A nanobody against a Flavobacterium RNA methyltransferase

An exposed phenylalanine, in a loop between two strands, marked the site on this Flavobacterium RNA methyltransferase. The sequence used may represent one domain of the enzyme.

Target: MPFDENNAQRIRTFLQHKEADFFEKKMFGGLVFMVDEKLCCGTRIDKKVGENLLLCRIDDKTYAEALERDDILPMPNAERPMKNYIFITENGWKRNQDLEFWLQKCLDFNPQAKSSKKK

Starting nanobody: QVQLVETGGGSVQAGDSLTLSCAASERIPNLLLIGWYRQVPGKEREPVAALEEEFGIPNYADSVEGRFTISRDNAKNTMYLRMSSLKPEDTAVYYCAADDLSLREVDGFYWGQGTQVTVSS

The two are predicted to dock like this:
Amino acid sequence: MPFDENNAQRIRTFLQHKEADFFEKKMFGGLVFMVDEKLCCGTRIDKKVGENLLLCRIDDKTYAEALERDDILPMPNAERPMKNYIFITENGWKRNQDLEFWLQKCLDFNPQAKSSKKK
Amino acid sequence: QVQLVETGGGSVQAGDSLTLSCAASERIPNLLLIGWYRQVPGKEREPVAALEEEFGIPNYADSVEGRFTISRDNAKNTMYLRMSSLKPEDTAVYYCAADDLSLREVDGFYWGQGTQVTVSS
């Protein structure tokens, strides 16, 4: 399984508490949470080191500040740059306070996020 | 309803190349993912390669990375899987799959009918 069910439940519980309109989708690299029909956040296990990653879709300011931290991985370079996405490494969200910090940033950005509906 | 049609399957020798095509009957307006799965009789379908629309980068199963290439022609509503350095272990029925926002089930997909790929040693 490409994600840990206990960690998925931590995310699910937060979104339920915030009364977000969400649903889940399995994707090739893990589980994503769609909020207001837009990708908001997710989780996956890094195949190389078996580390649980938190996927966050965040605003430009939060992204720039996150890149200065030691507990993040930028999305891999692709032929098309990935905007507003970052992975938080396991130490960066193991504590619930840290998880809630990141998930709140994701919810704050979500109204501005572009929907794949328009593609 | 969207229909996915795979073509390009067949029988080849180990080491050969083969390209599969997946044509959609109409545009998928809320596409989240489009990709390829395969199934050997008696086993569950397994992911092979996918394009996740939000990320814009391809993902590959470890067993095919470096040998298979997924690509897409949006003007033709067609996706491709170029398979090179084929091995007997690649023998399977290959399915095209698409996921969109209208399919709210966590692992719901539109599926094609499948195309057989057979690789002889």
């Amino acid at each position: 399984m490409p994600f840990d069910e206990n960690n998925a439940q931590r995310i699910r519980t937060f979104l339920q508490h915030k009364e977000a309109d969400f649903f889940e989708k399995k994707m090739f690299g893990g589980l994503v949470f769609m909020v207001d029909e837009k990708l908001c956040c997710g989780t996956r296990i890094d195949k190389k080191v078996g580390e649980n990653l938190l996927l966050c879709r965040i605003d430009d300011k939060t992204y720039a500040e996150a890149l200065e931290r030691d507990d993040i991985l930028p999305m891999p370079n692709a032929e098309r740059p990935m905007k507003n996405y970052i992975f938080i490494t396991e130490n960066g969200w193991k504590r619930n306070q840290d998880l809630e910090f990141w998930l709140q940033k994701c919810l704050d950005f979500n109204p501005q996020a572009k929907s794949s509906k328009k593609k | 309803q969207v229909q996915l049609v795979e073509t390009g399957g067949g029988s080849v020798q180990a080491g050969d190349s083969l390209t599969l095509s997946c044509a959609a009957s109409e545009r998928i307006p809320n596409l989240l993912l489009i990709g390829w799965y395969r199934q050997v009789p008696g086993k569950e379908r397994e992911p092979v390669a996918a394009l996740e629309e939000e990320f814009g980068i391809p993902n590959y199963a470890d067993s095919v990375e470096g040998r298979f290439t997924i690509s897409r022609d949006n003007a033709k509503n067609t996706m491709y899987l170029r398979m090179s350095s084929l091995k007997p272990e690649d023998t399977a029925v290959y399915y095209c799959a698409a996921d969109d926002l209208s399919l709210r089930e966590v692992d719901g997909f539109y599926w094609g009918q499948g195309t057989q790929v057979t690789v002889s040693s």

All structures and outcomes below came from a structural model and remain unverified predictions. Numbering is sequential along each chain rather than by antibody convention, and every substitution is in the binder.

At the start, binder Pro47, Ala50, Glu52 and Asn59 surrounded that phenylalanine, target Phe28. CDR3 ran along the target strand from Phe23 to Lys26, while binder Phe55 in CDR2 lay against a largely hydrophobic target patch of Leu39, Leu55, Met75, Met82 and Tyr85.

1. The Leu32Phe, Phe109Leu variant was evaluated, and the predicted effect was beneficial. In CDR1, Leu32 had met only target Lys25, whereas the larger ring also reached Met27 and Val32, plausibly covering more nonpolar surface. Binder Asp100 gained a backbone hydrogen bond to target Lys25, and binder Arg104 a salt bridge to target Asp21. Position 109 in CDR3 made no lasting contact in either form, and its share was not isolated. Both substitutions entered the running best.

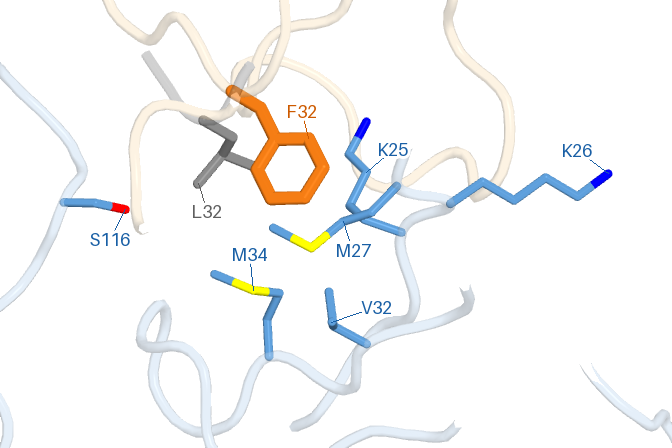
Leu32Phe beside target Lys25, Met27 and Val32, with the old side chain gray, the new one orange and target residues blue. These views use one predicted model apiece and draw its polar contacts as dashes; a bond that most other predictions lack is treated as absent in the text.

2. With Ala50Val and Phe55Met made in CDR2, recognition of the target was expected to deteriorate. Valine contacted target Phe28, as alanine had. Methionine kept target Met27, Met75, Met82 and Tyr85 but lost Leu39, and binder Leu33 parted from target Met27. Looser packing may have contributed, and the pair was dropped.

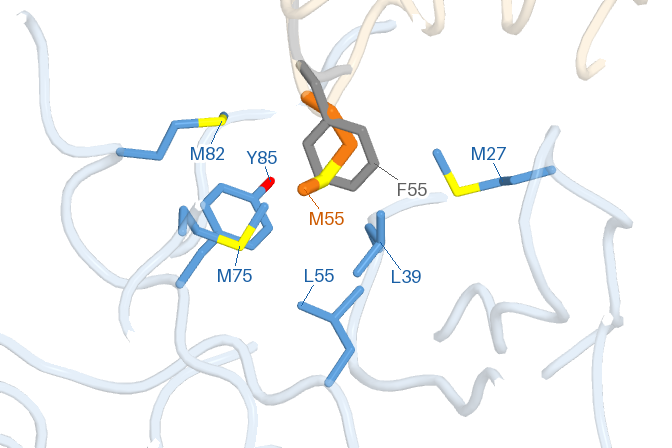
Phe55Met with target Met27, Leu39, Met75, Met82 and Tyr85.

3. The binder received Asn30Val and Leu101Met, and the modelled outcome was a steep decline. Asn30 in CDR1 had only grazed target Lys117 and Lys118, while Leu101 in CDR3 had rested on target Phe23, Lys25 and Met34. That surface may suit branched leucine better than flexible methionine, but the variant could not be placed reliably, leaving the cause open.

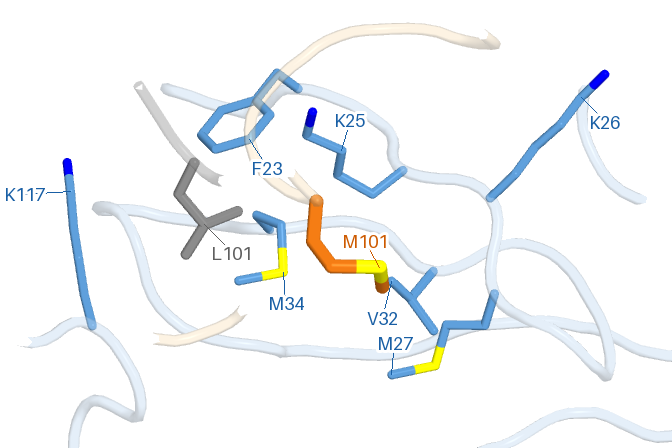
Leu101Met, overlaid on the earlier pose, near target Phe23, Lys25 and Met34.

4. The Leu33Arg, Asp99Glu variant was predicted to bind far less avidly than the running best. Leu33 in CDR1 had lain against target Met27; arginine merely brushed Lys26, Met27 and Phe28, plausibly a poor place for a positive charge. Glu99 in CDR3 retained the salt bridge to target Lys25, although neighbouring binder Asp100 lost its backbone hydrogen bond to that lysine.

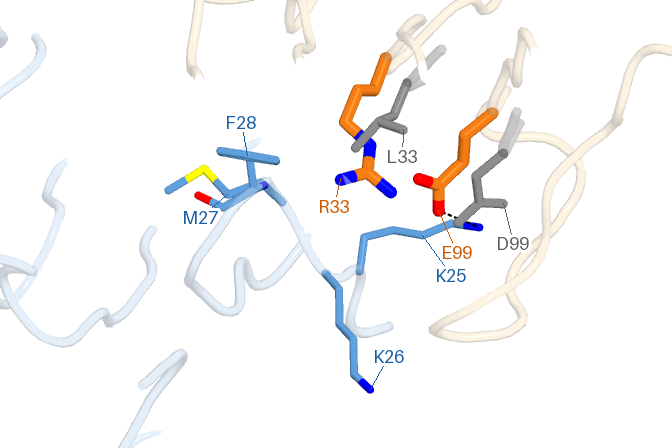
Leu33Arg and Asp99Glu around target Lys25, Lys26, Met27 and Phe28.

5. With Glu53Ser and Asn59Met in CDR2, the computed interaction lost strength against the running best. Serine gave up a salt bridge to target Lys118, while methionine added target Met27 to the existing Phe28 contact. The loop gained backbone hydrogen bonds to target Glu79 and Arg80, but binder Glu52 and Glu54 lost their bonds to target Phe28 and Tyr85, respectively. The gains apparently did not offset the losses.

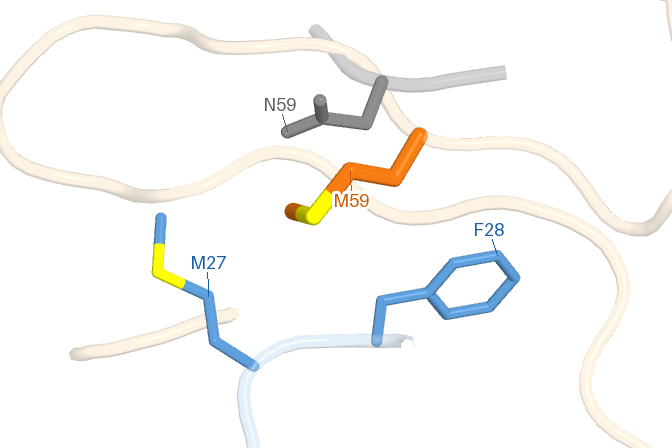
Asn59Met beside target Met27 and Phe28.

6. Evaluation of the Leu33Ile, Phe55Trp variant gave a strongly detrimental prediction. Isoleucine kept target Met27 and added Phe28, and tryptophan kept all of phenylalanine's partners and added target Leu55. These contacts did not explain the result, although the bulky indole or the β-branched isoleucine may have introduced strain.

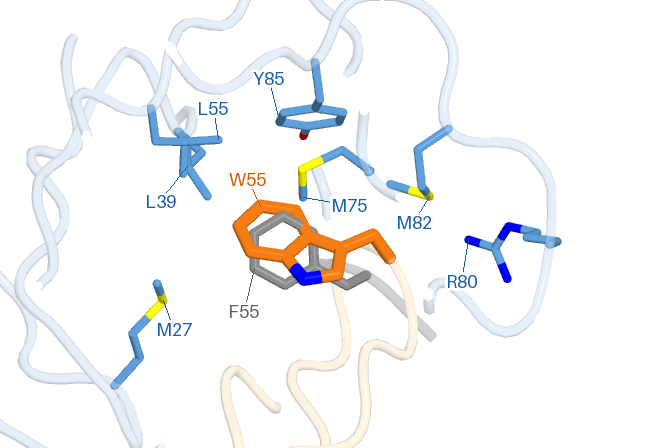
Phe55Trp among target Met27, Leu39, Leu55, Met75, Met82 and Tyr85.

7. Once Leu101Val and Arg104Asn were made in CDR3, predicted recognition deteriorated sharply, and no dependable complex emerged. Arg104 had formed salt bridges with target Asp21 and Glu37 while lying against Phe23, a role that short, neutral asparagine would be unlikely to fill. Valine also offered less reach than leucine toward target Phe23 and Met34. Either could have been responsible.

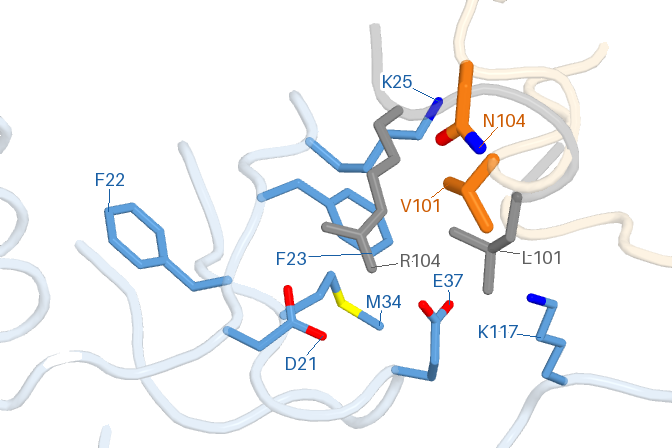
Arg104Asn and Leu101Val, overlaid on the earlier pose, near target Asp21, Phe23, Met34 and Glu37.

8. Glu54Lys and Glu105Asp were introduced, and the computed outcome was a large decline, with the binder's position left uncertain. Glu54 in CDR2 had formed a salt bridge with target Arg57 and hydrogen bonds with Tyr85 and Ser116, so lysine may have brought repulsion to this basic spot. Glu105 in CDR3 had engaged target Lys25 through a backbone hydrogen bond, which aspartate could in principle preserve.

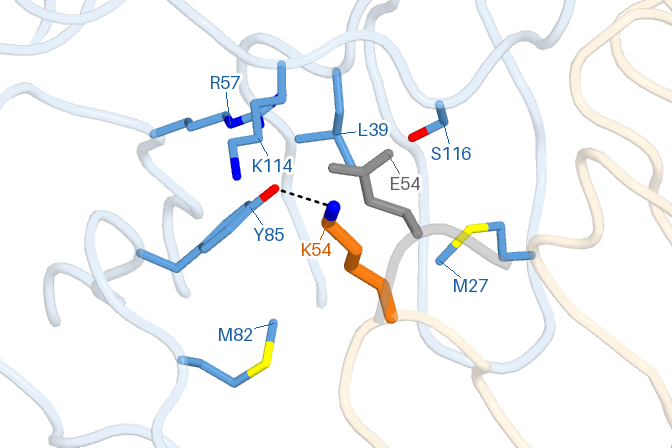
Glu54Lys near target Arg57, Tyr85 and Ser116.

9. The Asn30Trp, Leu101Asp variant was expected to bind much less avidly than the running best, and its placement was unresolved. Aspartate would put a charge where leucine had covered target Phe23 and Met34, probably at a cost in desolvation. Tryptophan added considerable bulk where asparagine had skimmed target Lys117 and Lys118.

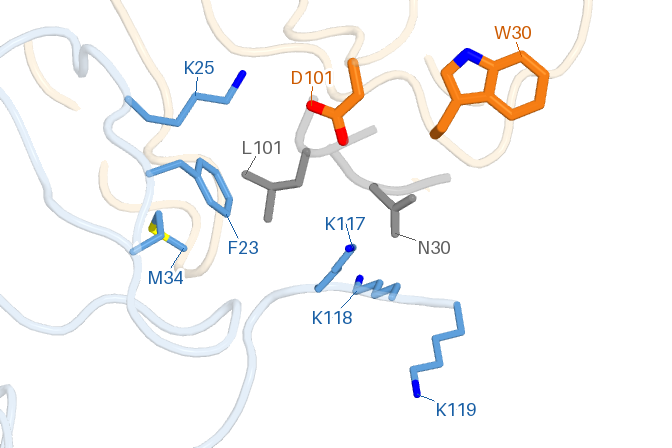
Leu101Asp and Asn30Trp, overlaid on the earlier pose, near target Phe23, Met34, Lys117 and Lys118.

10. The modelled interaction of the Glu54Gln, Val106Ile variant was weaker than that of the running best. Glutamine kept the hydrogen bond to target Tyr85 but lost the Ser116 bond and the Arg57 salt bridge. Ile106 in CDR3 preserved the backbone pairing with target Lys26 and extended its side-chain contacts to Lys26 and Leu31. The lost charge seemed the likelier cause, and neither substitution was kept.

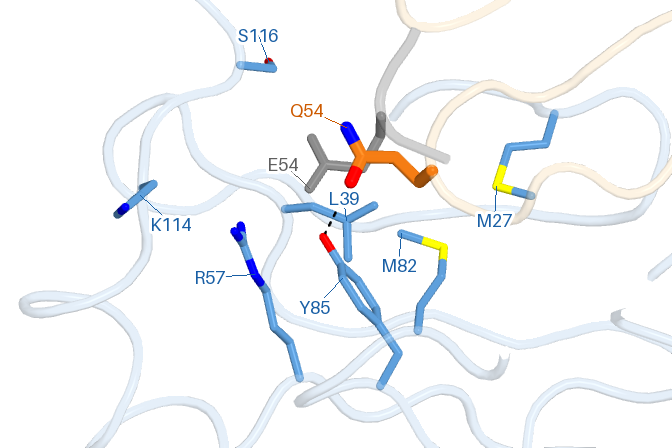
Glu54Gln near target Leu39, Arg57, Tyr85 and Ser116.

11. The Phe32Tyr, Asp100Gly variant was assessed, and the predicted verdict was severely detrimental. Tyrosine added a hydroxyl to a ring that had sat against target Lys25, Met27 and Val32. Glycine may have loosened CDR3 where Asp100 had made a backbone hydrogen bond to target Lys25. No trustworthy arrangement was obtained to test either explanation.

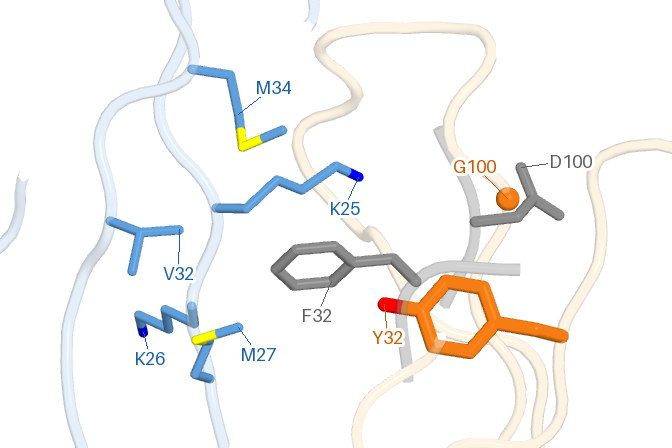
Phe32Tyr and Asp100Gly, overlaid on the earlier pose, near target Lys25, Met27 and Val32.

12. With Asn30Tyr and Asp99Trp made, recognition was predicted to deteriorate greatly, and the model settled on no clear binding mode. Tryptophan removed the acid paired with target Lys25 and may have crowded the centre of the interface. Tyrosine replaced a residue only marginally in contact, although its effect could not be separated.

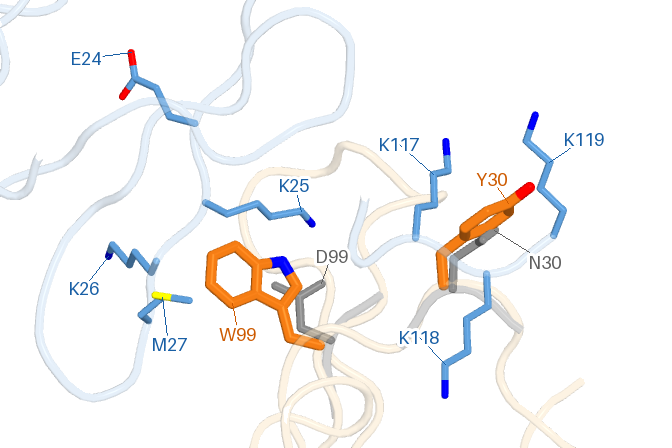
Asp99Trp and Asn30Tyr, overlaid on the earlier pose, near target Lys25, Lys117 and Lys118.

13. The binder received Phe55Leu and Asn59Tyr, and predicted binding was essentially unchanged. Leucine exchanged target Met82 for target Leu55 and kept the rest of the patch, suggesting that a ring was not required here. Tyrosine contacted target Gly29 as well as Phe28, while binder Glu54 lost its hold on target Tyr85. The running best stayed as it was.

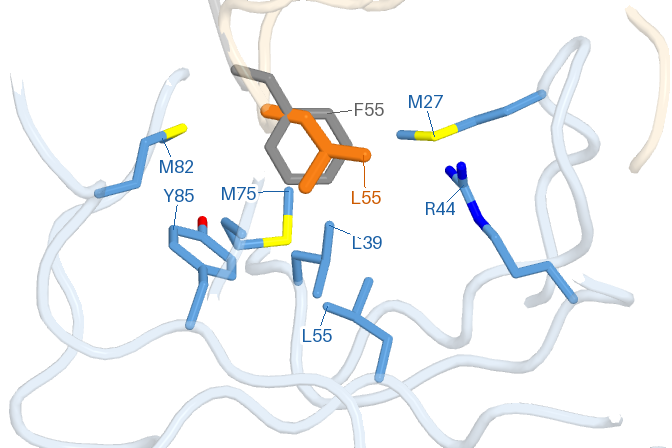
Phe55Leu among target Met27, Leu39, Leu55, Met75, Met82 and Tyr85.

14. The Leu103Arg, Val106Ile variant was predicted to bind more avidly than the running best. Arg103 in CDR3 kept the backbone hydrogen bond to target Lys25 without adding a contact. Isoleucine again reached target Lys26 and Leu31, this time with binder Glu54 intact. Fuller packing along the strand was a plausible reason, although an indirect contribution from arginine could not be excluded. Both were carried forward.

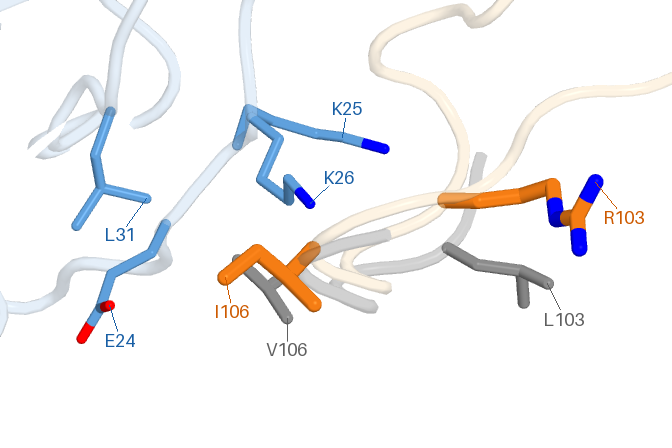
Val106Ile and Leu103Arg along target Glu24, Lys25, Lys26 and Leu31.

15. With Ile57Gln and Arg104Trp, the computed interaction lost much of its strength, and the complex was poorly defined. Ile57 in CDR2 had been only lightly in contact with target Asn77 and Met82. Tryptophan might still cover target Phe23 but could not form salt bridges to Asp21 and Glu37, which, together with trial 7, suggested a need for positive charge there.

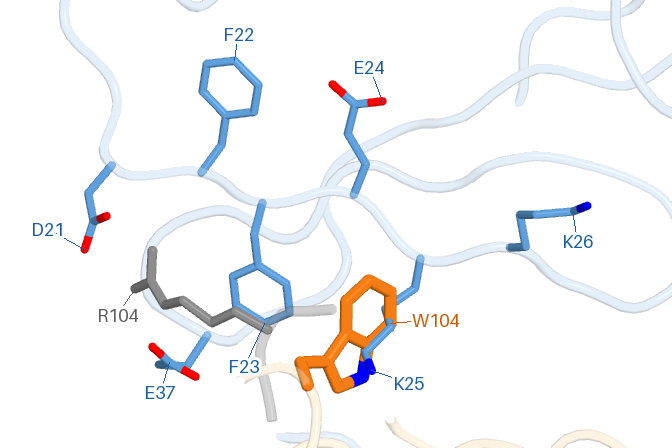
Arg104Trp, overlaid on the earlier pose, near target Asp21, Phe23 and Glu37.

16. The Arg27Trp, Glu54Ser variant was evaluated, and the predicted effect was highly detrimental, with no credible docking. Arg27 in CDR1 had donated a hydrogen bond to the backbone of target Lys119. Serine lacked the charge and length with which Glu54 had engaged target Arg57, Leu39 and Tyr85. Either loss may have mattered.

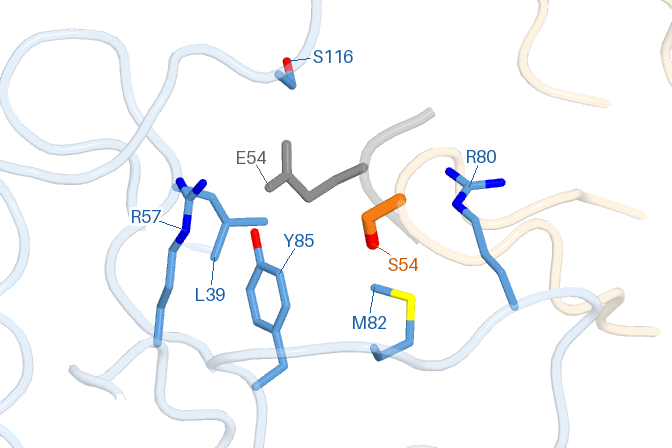
Glu54Ser, overlaid on the earlier pose, near target Leu39, Arg57 and Tyr85.

17. After Asn30Glu and Phe55Met, recognition was expected to deteriorate. Glutamate settled against target Lys117 without forming a salt bridge. Methionine contacted target Met27 and Leu55 but left Leu39, Met75, Met82 and Tyr85. As in trial 2, it may have surrendered packing without a compensating gain elsewhere.

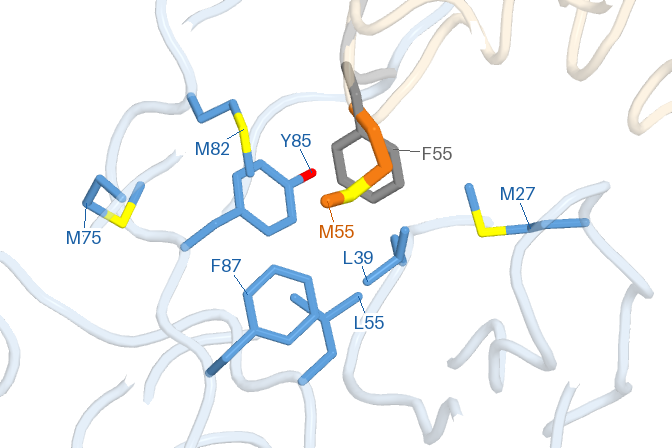
Phe55Met with target Met27, Leu39, Leu55, Met75, Met82 and Tyr85.

18. Phe55Val and Pro58Leu were introduced in CDR2, and the predicted outcome was an improvement. Valine retained only target Met27, and binder Glu54 lost its salt bridge to target Arg57. However, where proline had made no steady contact, Leu58 formed backbone hydrogen bonds with target Asn77 and leaned against Glu79. Binder Leu51 also reached target Glu79, and binder Glu52 gained a salt bridge to target Arg44. Removing proline frees a backbone NH, which, perhaps helped by the smaller valine, may have let the loop resettle. Both substitutions were kept.

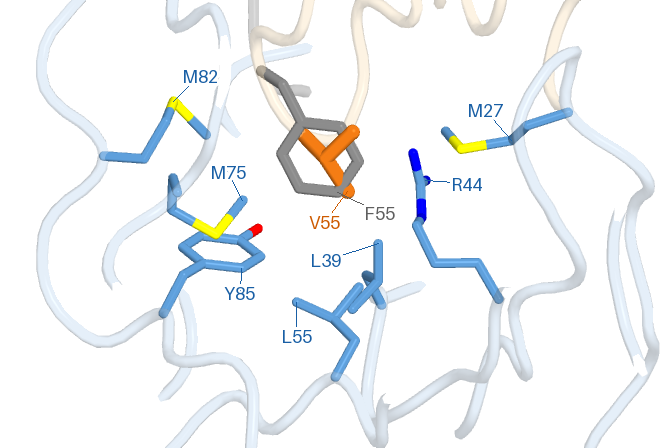
Phe55Val with target Met27, Leu39, Arg44, Met75, Met82 and Tyr85.

The best design overall was that of trial 18, carrying Leu32Phe, Phe55Val, Pro58Leu, Leu103Arg, Val106Ile and Phe109Leu. It was predicted to bind far better than the starting nanobody, through a confidently modelled interface.

Final nanobody: QVQLVETGGGSVQAGDSLTLSCAASERIPNLFLIGWYRQVPGKEREPVAALEEEVGILNYADSVEGRFTISRDNAKNTMYLRMSSLKPEDTAVYYCAADDLSRREIDGLYWGQGTQVTVSS

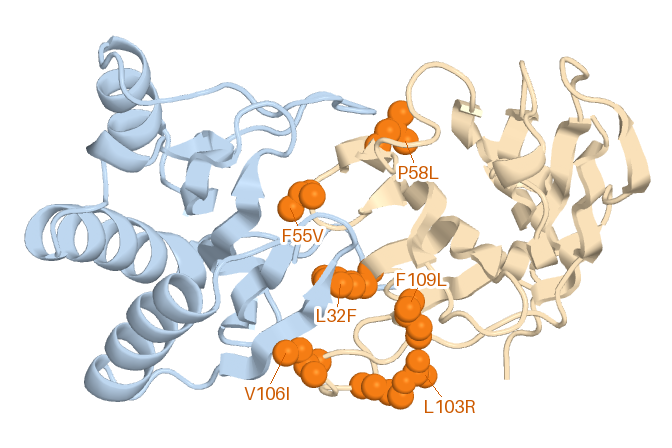
The final complex, with the target pale blue, the binder pale orange and side chains that differ from the start as orange spheres.

Because substitutions came in pairs, preferences at single positions remained inferences. The predictions favored nonpolar cover for target Met27 and Phe28, supplied by binder Phe32, Leu33, Pro47 and Ala50, with binder Glu52 hydrogen bonding to the loop's backbone. In CDR3 they favored an acid at 99 for target Lys25, leucine at 101 beside target Met34, arginine at 104 for target Asp21 and Glu37, and isoleucine at 106, paired through its backbone with target Lys26.

In CDR2 they favored a small branched residue at 55 combined with leucine in place of proline at 58, engaging target Asn77 and Glu79. Filling the hydrophobic patch was not essential. Glutamate was preferred at 54, although its salt bridge proved dispensable once the loop's contacts had shifted.

The predictions disfavored variants with a charge at binder position 33 or 101, tryptophan or methionine at 55, or no charge at 99 or 104. Every variant altered at 30, 33, 54, 99, 101 or 104 fared worse in the model, even when the exchange was conservative.